An arginine on a loop of the target sits between opposite charges of the binder, forming a salt bridge with an aspartate while a lysine lies close by. The target is an intracellular proteinase inhibitor from Haladaptatus, and the binder is an 84-residue, three-helix minibinder. All structures and effects described here come from computation, and none has been measured experimentally.

Target sequence: MNRRRFLAAGLSGVSTLAGCLGGASDTDSSSTESTGTTAETRTATGTRTTDETRTTTESGSRGGANRTVTVADAGTLEAGDVSVAIDLTKSEITADHTAEVVFSLRNRTSASVTLSYTLPRGLNVVTGSKSNGDARLLLVGQGEQWNRTDGCWQPDARTLARGMPDTERSITLAGGETRREPYRLWNHPENASCFPAGTYEFVRAFRRNDSESTWRFGLSLS

Starting binder sequence: SRREEIIKEIKETIKELKEILELAKNSKDKELYNDIKKKLKEVDRKFELLKKLKDDKEFDAMELEIKHMLFDVAFMLKVLPASN

Predicted structure:
Amino acid sequence: MNRRRFLAAGLSGVSTLAGCLGGASDTDSSSTESTGTTAETRTATGTRTTDETRTTTESGSRGGANRTVTVADAGTLEAGDVSVAIDLTKSEITADHTAEVVFSLRNRTSASVTLSYTLPRGLNVVTGSKSNGDARLLLVGQGEQWNRTDGCWQPDARTLARGMPDTERSITLAGGETRREPYRLWNHPENASCFPAGTYEFVRAFRRNDSESTWRFGLSLS
Amino acid sequence: SRREEIIKEIKETIKELKEILELAKNSKDKELYNDIKKKLKEVDRKFELLKKLKDDKEFDAMELEIKHMLFDVAFMLKVLPASN
């Protein structure tokens, strides 16, 4: 069976994991049962559909998908002395611009604090996954200059899968400092369409003093 | 239990991805191959941490992080030459 079939089986696993992620939305019981479901797809592996199906061949019509973004779950980082908040500064996705958010990291003490986090493959990117389905979105930080493809705010696939090691970034906040870092919302190149509607959950793990805290938040596209 | 099912599925997914990577060990893109291998090692490390977490919110957040790492590995494997 090919890797696509793993993703289809992982589609069941994704549904189970998505159910776990969306704890509330999965109504839990069903997702827990998907444990049973998982078995089938499978392991079950049903796919025809499948991409081939993804043969959603309208790549040209992907561009210009207009969406409105809202914060579904603001989440907070519980790294003790540092609070993290999200602010949605551009809520519209259009042909001329994509949505933007700002991560605000505030050192609530009078002492300097250093946090670190991983840049996957050296990219300043935070990935979000749709609660029900395979779609993913990317929050792209400063320092990344990506070119649109297929008429969508979407990078080339090799940009994401480049042969670079993960790196680590550290930030140091002076006492009382708030650091504001803007991020732009981009479509994942594996998505079947440009910015599929739905709720997406994002995570970034922060490390401090050998301790790790995972920041989780959600955005909804309609 | 819910945690046990999640742990079982992550373990099986890791195993499958490692098997797929082994099939591609002779890939022409050695840098990407090695990066996938390193990422799977980091998944293993996070998975061991996940199994020790007591707090449900921390568990759920780390589960999501691991899920995203596994999706990244799967995506990288699809781009890797000779990964058929």

Each step applies its substitutions to the reference, meaning the best design so far, and is compared with it. The starting binder is the first reference.

## Step 1: E31T

With E31T, the complex is predicted to stay about as stable as before. On binder helix 2, glutamate and threonine alike only graze target G163, suggesting that the charge contributes little here. The pose shifts, bringing binder E9 against target F6 and separating binder D29 from its salt-bridge partner, target R158. The reference is unchanged.

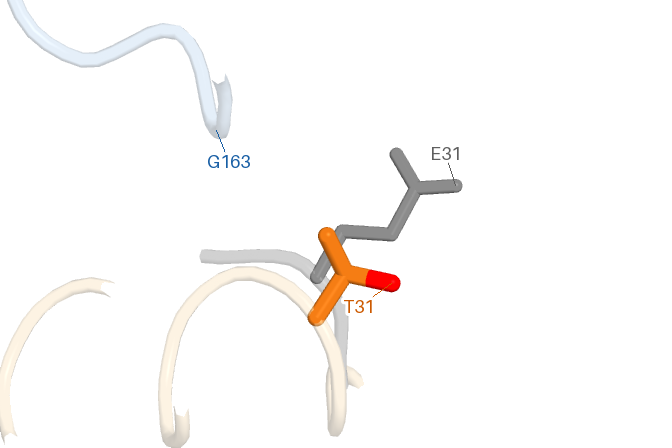
E31T beside target G163, with the old side chain in gray, the new one in orange and target residues in blue. Only one of the repeated predictions is pictured each time, with dashes for its possible hydrogen bonds; a bond that most other predictions lack is treated as absent in the text.

## Step 2: L32F

On evaluation, the L32F binder is expected to bind about as strongly as the reference. The helix 2 leucine rests on target G163, and the larger ring also reaches M164. In the shifted pose, binder E65 meets target V203, while binder D29 loses its bridge to target R158. These changes may offset one another, and L32 stays.

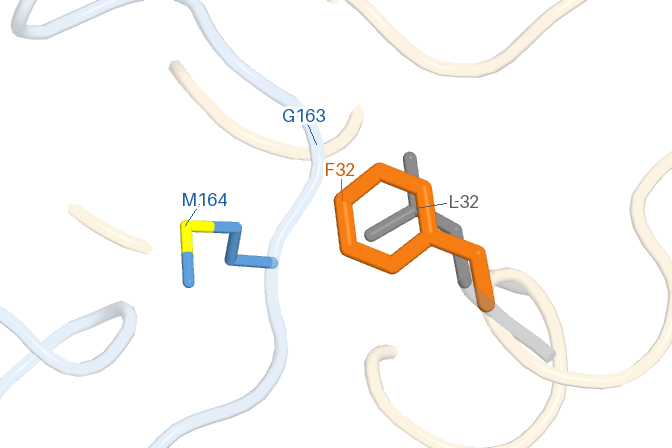
L32F with target G163 and M164, the old binder superposed on the new pose.

## Step 3: S83E

The computed outcome of S83E is no real change in binding. At the end of binder helix 3, serine only brushes target R3. Glutamate could in principle pair with that arginine, but it finds no stable partner. Binder E65 again gains contact with target V203. The substitution is not kept.

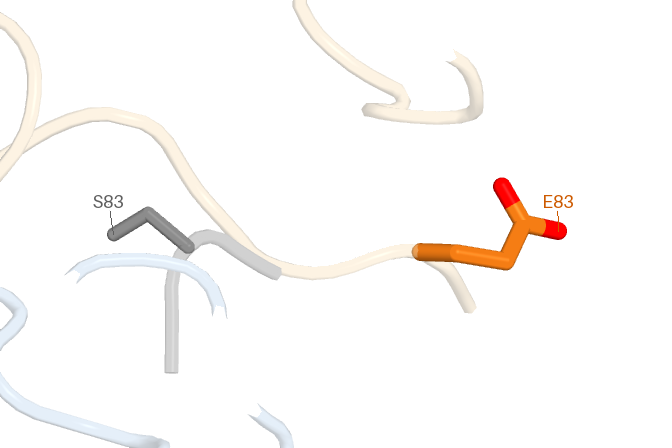
S83E, with the old binder superposed on the new pose and no target residue near enough to draw.

## Step 4: E9D + K67R + F71I

The E9D + K67R + F71I form is predicted to grip the target less tightly. On helix 1, D9 gives up a marginal contact with target T16. On helix 3, R67 loses the lysine's packing against target L17, and I71 only skims target R136, whereas phenylalanine lies against both V14 and R136.

The pose also moves, separating binder K46, A61 and L64 from target E212, T214 and E201, respectively. Removal of the broad aromatic face is a plausible cause, but no substitution is isolated. All three are discarded.

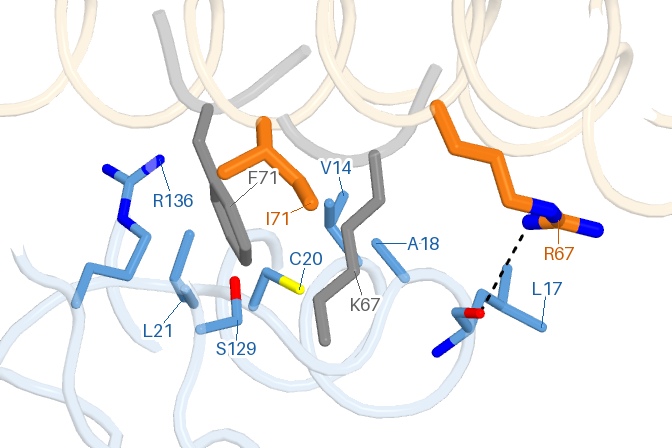
F71I and K67R with target V14, L17, A18, C20, L21, S129 and R136.

## Step 5: L77R

Where L77R is made, modelled affinity is preserved. This helix 3 leucine has only a glancing contact with target R3, and the arginine makes no lasting contact in the shifted pose. The position seems peripheral enough to accept a charge. The reference stands.

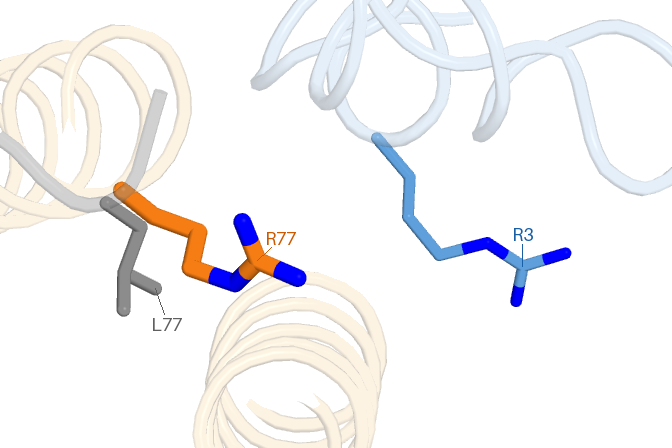
L77R with target R3.

## Step 6: L77M

If we introduce L77M, the prediction is steady binding. The flexible, nonpolar methionine trades the leucine's slight contact with target R3 for packing against target L17. The pose shifts and binder D29 loses its bridge to target R158, which may cancel any benefit. L77 is retained.

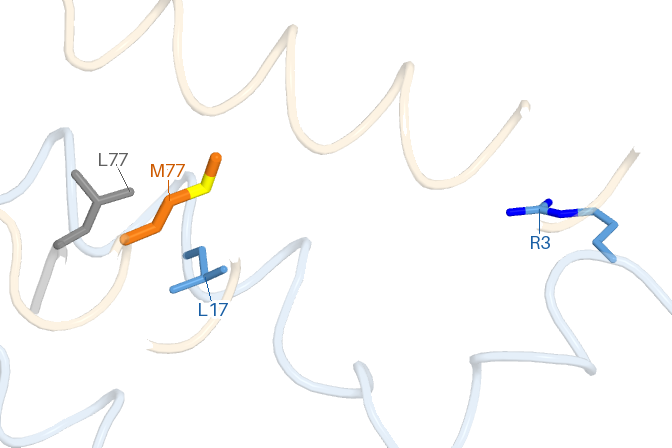
L77M with target R3 and L17.

## Step 7: K78P

Owing to K78P, the modelled complex weakens greatly. In the reference, this helix 3 lysine lies against target L7 and forms a salt bridge with target E190. The variant cannot be placed reliably, so its contacts are unknown. Proline lacks both the charge and the backbone amide hydrogen used in a helix, so it may remove the ion pair and distort helix 3 together. K78 stays.

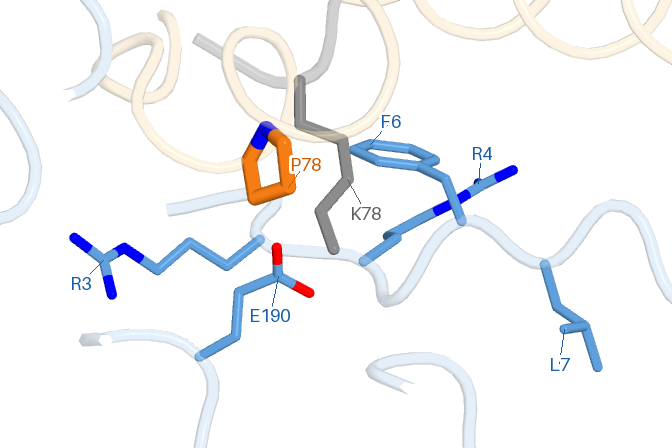
K78P with target R3, R4, F6, L7 and E190.

## Step 8: L64R

When evaluated, the L64R binder is predicted to bind far more weakly than the reference. The helix 3 leucine sits on target strand residues E201, V203 and R216, and no trustworthy pose emerges for the variant. A long, charged side chain probably fits poorly over V203 and may be repelled by R216, despite the nearby E201. The substitution is dropped.

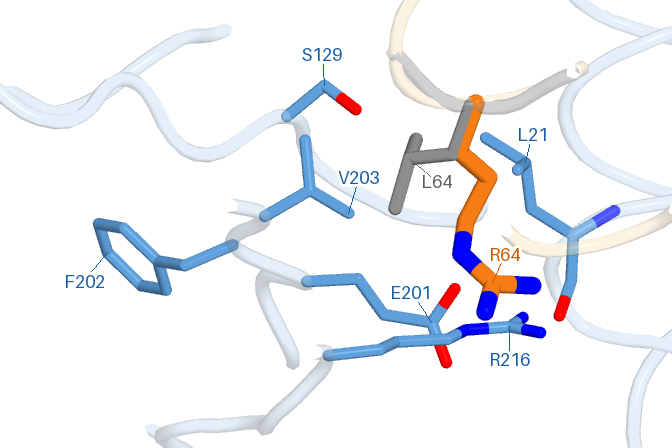
L64R superposed on the earlier pose, with target L21, S129, E201, F202, V203 and R216.

## Step 9: R2Y

The outcome of R2Y is a predicted gain in binding. Neither residue, at the start of binder helix 1, holds a consistent contact with the target, so the contacts do not explain the result. The R2Y design becomes the reference.

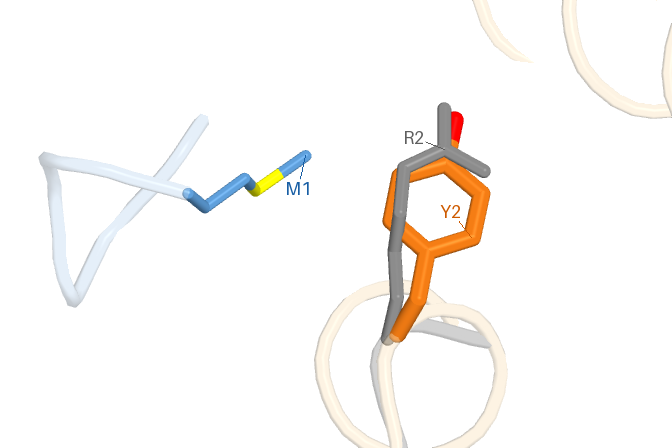
R2Y with target M1, the old binder superposed on the new pose.

## Step 10: E65L

The E65L form is expected to hold the target about as tightly as the reference. The helix 3 glutamate touches target V203 and hydrogen-bonds to T214, but lies near the like-charged E212. Leucine keeps the V203 contact and removes both the bond and the possible repulsion, perhaps an even trade. Elsewhere, binder H68 gains packing with target T127, while binder L17 and D35 lose theirs with target V14 and M164, respectively. E65 remains.

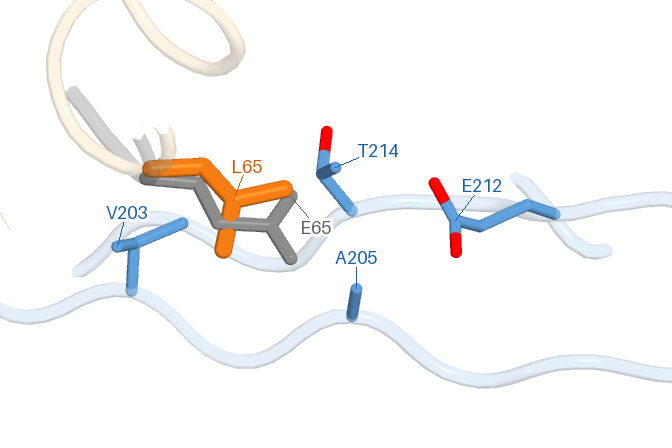
E65L with target V203, A205, E212 and T214.

## Step 11: H68N

Where H68N is made, computed affinity falls steeply. The helix 3 histidine nestles against target G128, S129 and V203, and hydrogen-bonds to S129 and the T127 backbone. Asparagine keeps a bond to S129 and adds a backbone hydrogen bond with target R136, but loses the packing and the T127 bond. A small amide apparently cannot replace a ring that supplies shape as well as polarity.

Binder D35 also parts from target M164, and binder F71 from target L11, although binder D29 gains a salt bridge with target R162. H68 is kept.

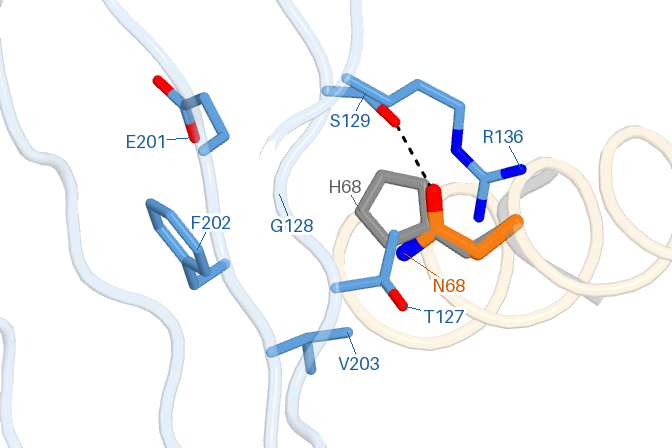
H68N with target T127, G128, S129, R136, E201, F202 and V203.

## Step 12: I20M + H68N + P81R

If we introduce I20M + H68N + P81R, we see much looser predicted binding. On helix 1, M20 keeps the isoleucine's contact with target A18 but loses V14. On helix 3, N68 retains none of the histidine's contacts, and R81 grazes target A18 and L21, where proline has no stable partner.

In the shifted pose, binder F71 leaves target G10 and L11, binder T13 and A74 meet target V14, and binder K78 gains packing with target E190. H68N is very costly alone and could account for the loss, leaving the other two effects unresolved. The reference is unchanged.

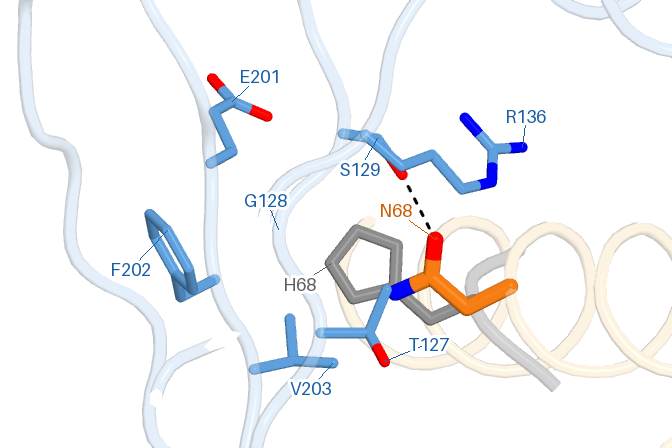
H68N in the combined variant, with target T127, G128, S129, R136, E201, F202 and V203.

## Step 13: P81R

Owing to P81R, the complex is predicted to strengthen. Near the end of helix 3, proline makes no persistent contact, whereas arginine lies along target L17, C20 and L21 and forms a salt bridge with target D28. Its aliphatic stem and charged tip appear to suit a nonpolar patch with an acid at its edge, and removing proline may also favor the helix. The result shows that a poor combination can conceal a useful substitution. P81R joins R2Y in the reference.

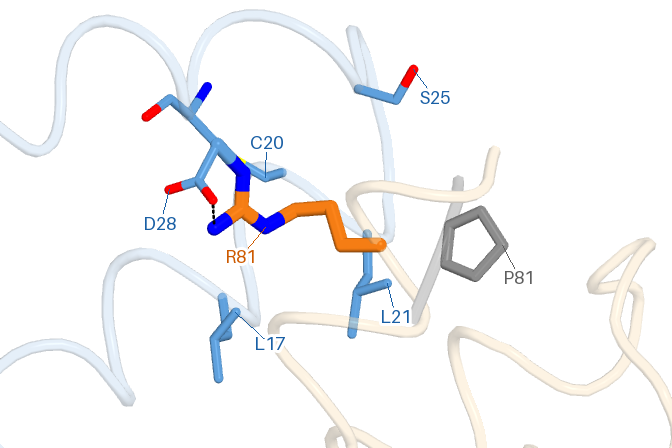
P81R with target L17, C20, L21, S25 and D28.

## Step 14: I6A + D35N + K38S

Evaluated together, I6A + D35N + K38S give a binder expected to bind more strongly than the reference. On helix 1, A6 loses a faint contact with target R3. On helix 2, neither K38 nor S38 engages the target steadily. N35 keeps the aspartate's packing with target G163 and M164 and its hydrogen bond to the M164 backbone, and adds one to the R162 backbone. Binder E31 and M76 also settle against target G163 and A161, respectively.

Unlike a carboxylate, an amide can both donate and accept hydrogen bonds, which may suit this loop. However, D35N is not tested alone, so the gain belongs to the set. All three are carried forward.

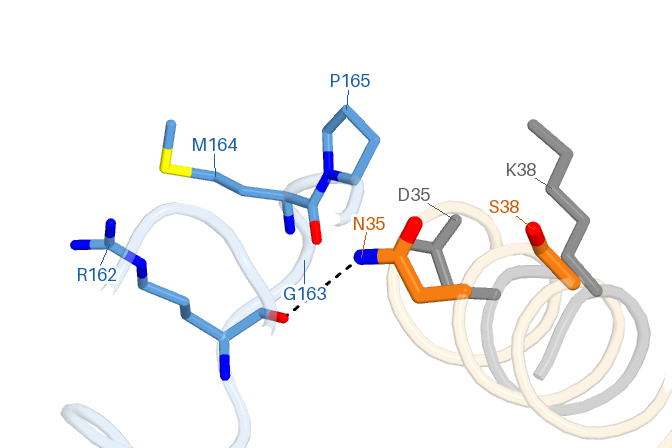
D35N and K38S with target R162, G163, M164 and P165.

## Step 15: L32F

The modelled outcome of L32F in this newer reference is no appreciable change in binding. Leucine now only skims target A161, R162 and G163, while phenylalanine rests on the latter two. Binder N35 moves a hydrogen bond from the backbone of target M164 to that of G163 and gains contact with P165, but binder E31 and M76 lose their recently gained packing. The larger ring seems merely to redistribute contacts, and it is not adopted.

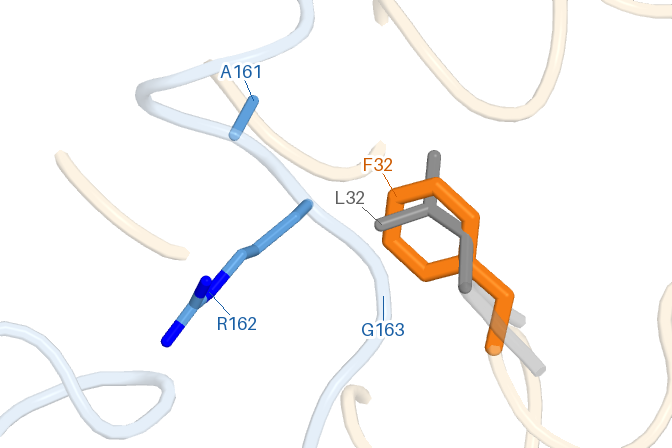
L32F with target A161, R162 and G163.

## The resulting design

The best design overall carries R2Y + I6A + D35N + K38S + P81R. Its interface is modelled with confidence, and it is predicted to bind far better than the starting binder.

Final binder sequence: SYREEAIKEIKETIKELKEILELAKNSKDKELYNNIKSKLKEVDRKFELLKKLKDDKEFDAMELEIKHMLFDVAFMLKVLRASN

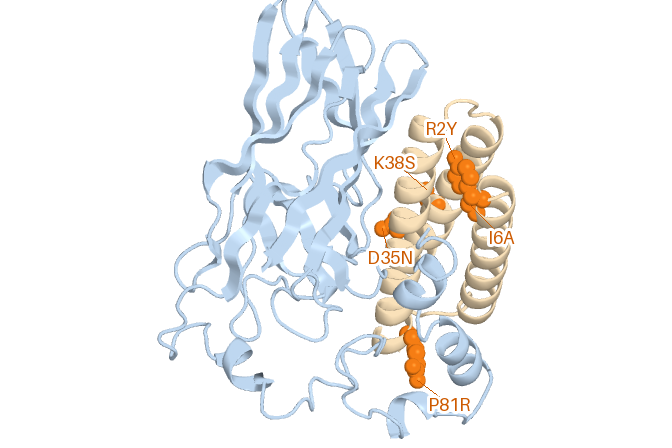
The final complex, with the target in pale blue, the binder in pale orange and side chains that differ from the start as orange spheres.

## What the target wants from a binder

The predictions favor an interface carried by binder helix 3, with a nonpolar leucine at 64 over target V203, a hydrogen-bonding histidine ring at 68 against target T127 to S129, and a helix-compatible lysine at 78 beside target E190. Each preference rests on a single alternative. An aromatic residue at 71, which ends up against target F6, L7, G10, L11 and R136, also appears preferred, though it is changed only in combination. Binder D72 pairs with target R121, and binder F75, M76 and V79 pack around target A161, but these positions are untested.

At the edges, the models favor arginine at binder 81, which keeps its packing against target L17, C20 and L21 in the final complex, though not its salt bridge. They also favor tyrosine at 2, which ultimately rests on target R3, and asparagine at 35 along the target's loop backbone, at least together with A6 and S38.

The replacements tried at binder 31, 32, 65, 77 and 83 bring no computed benefit, even when they add contacts. The predictions argue most strongly against arginine at 64, asparagine at 68 and proline at 78.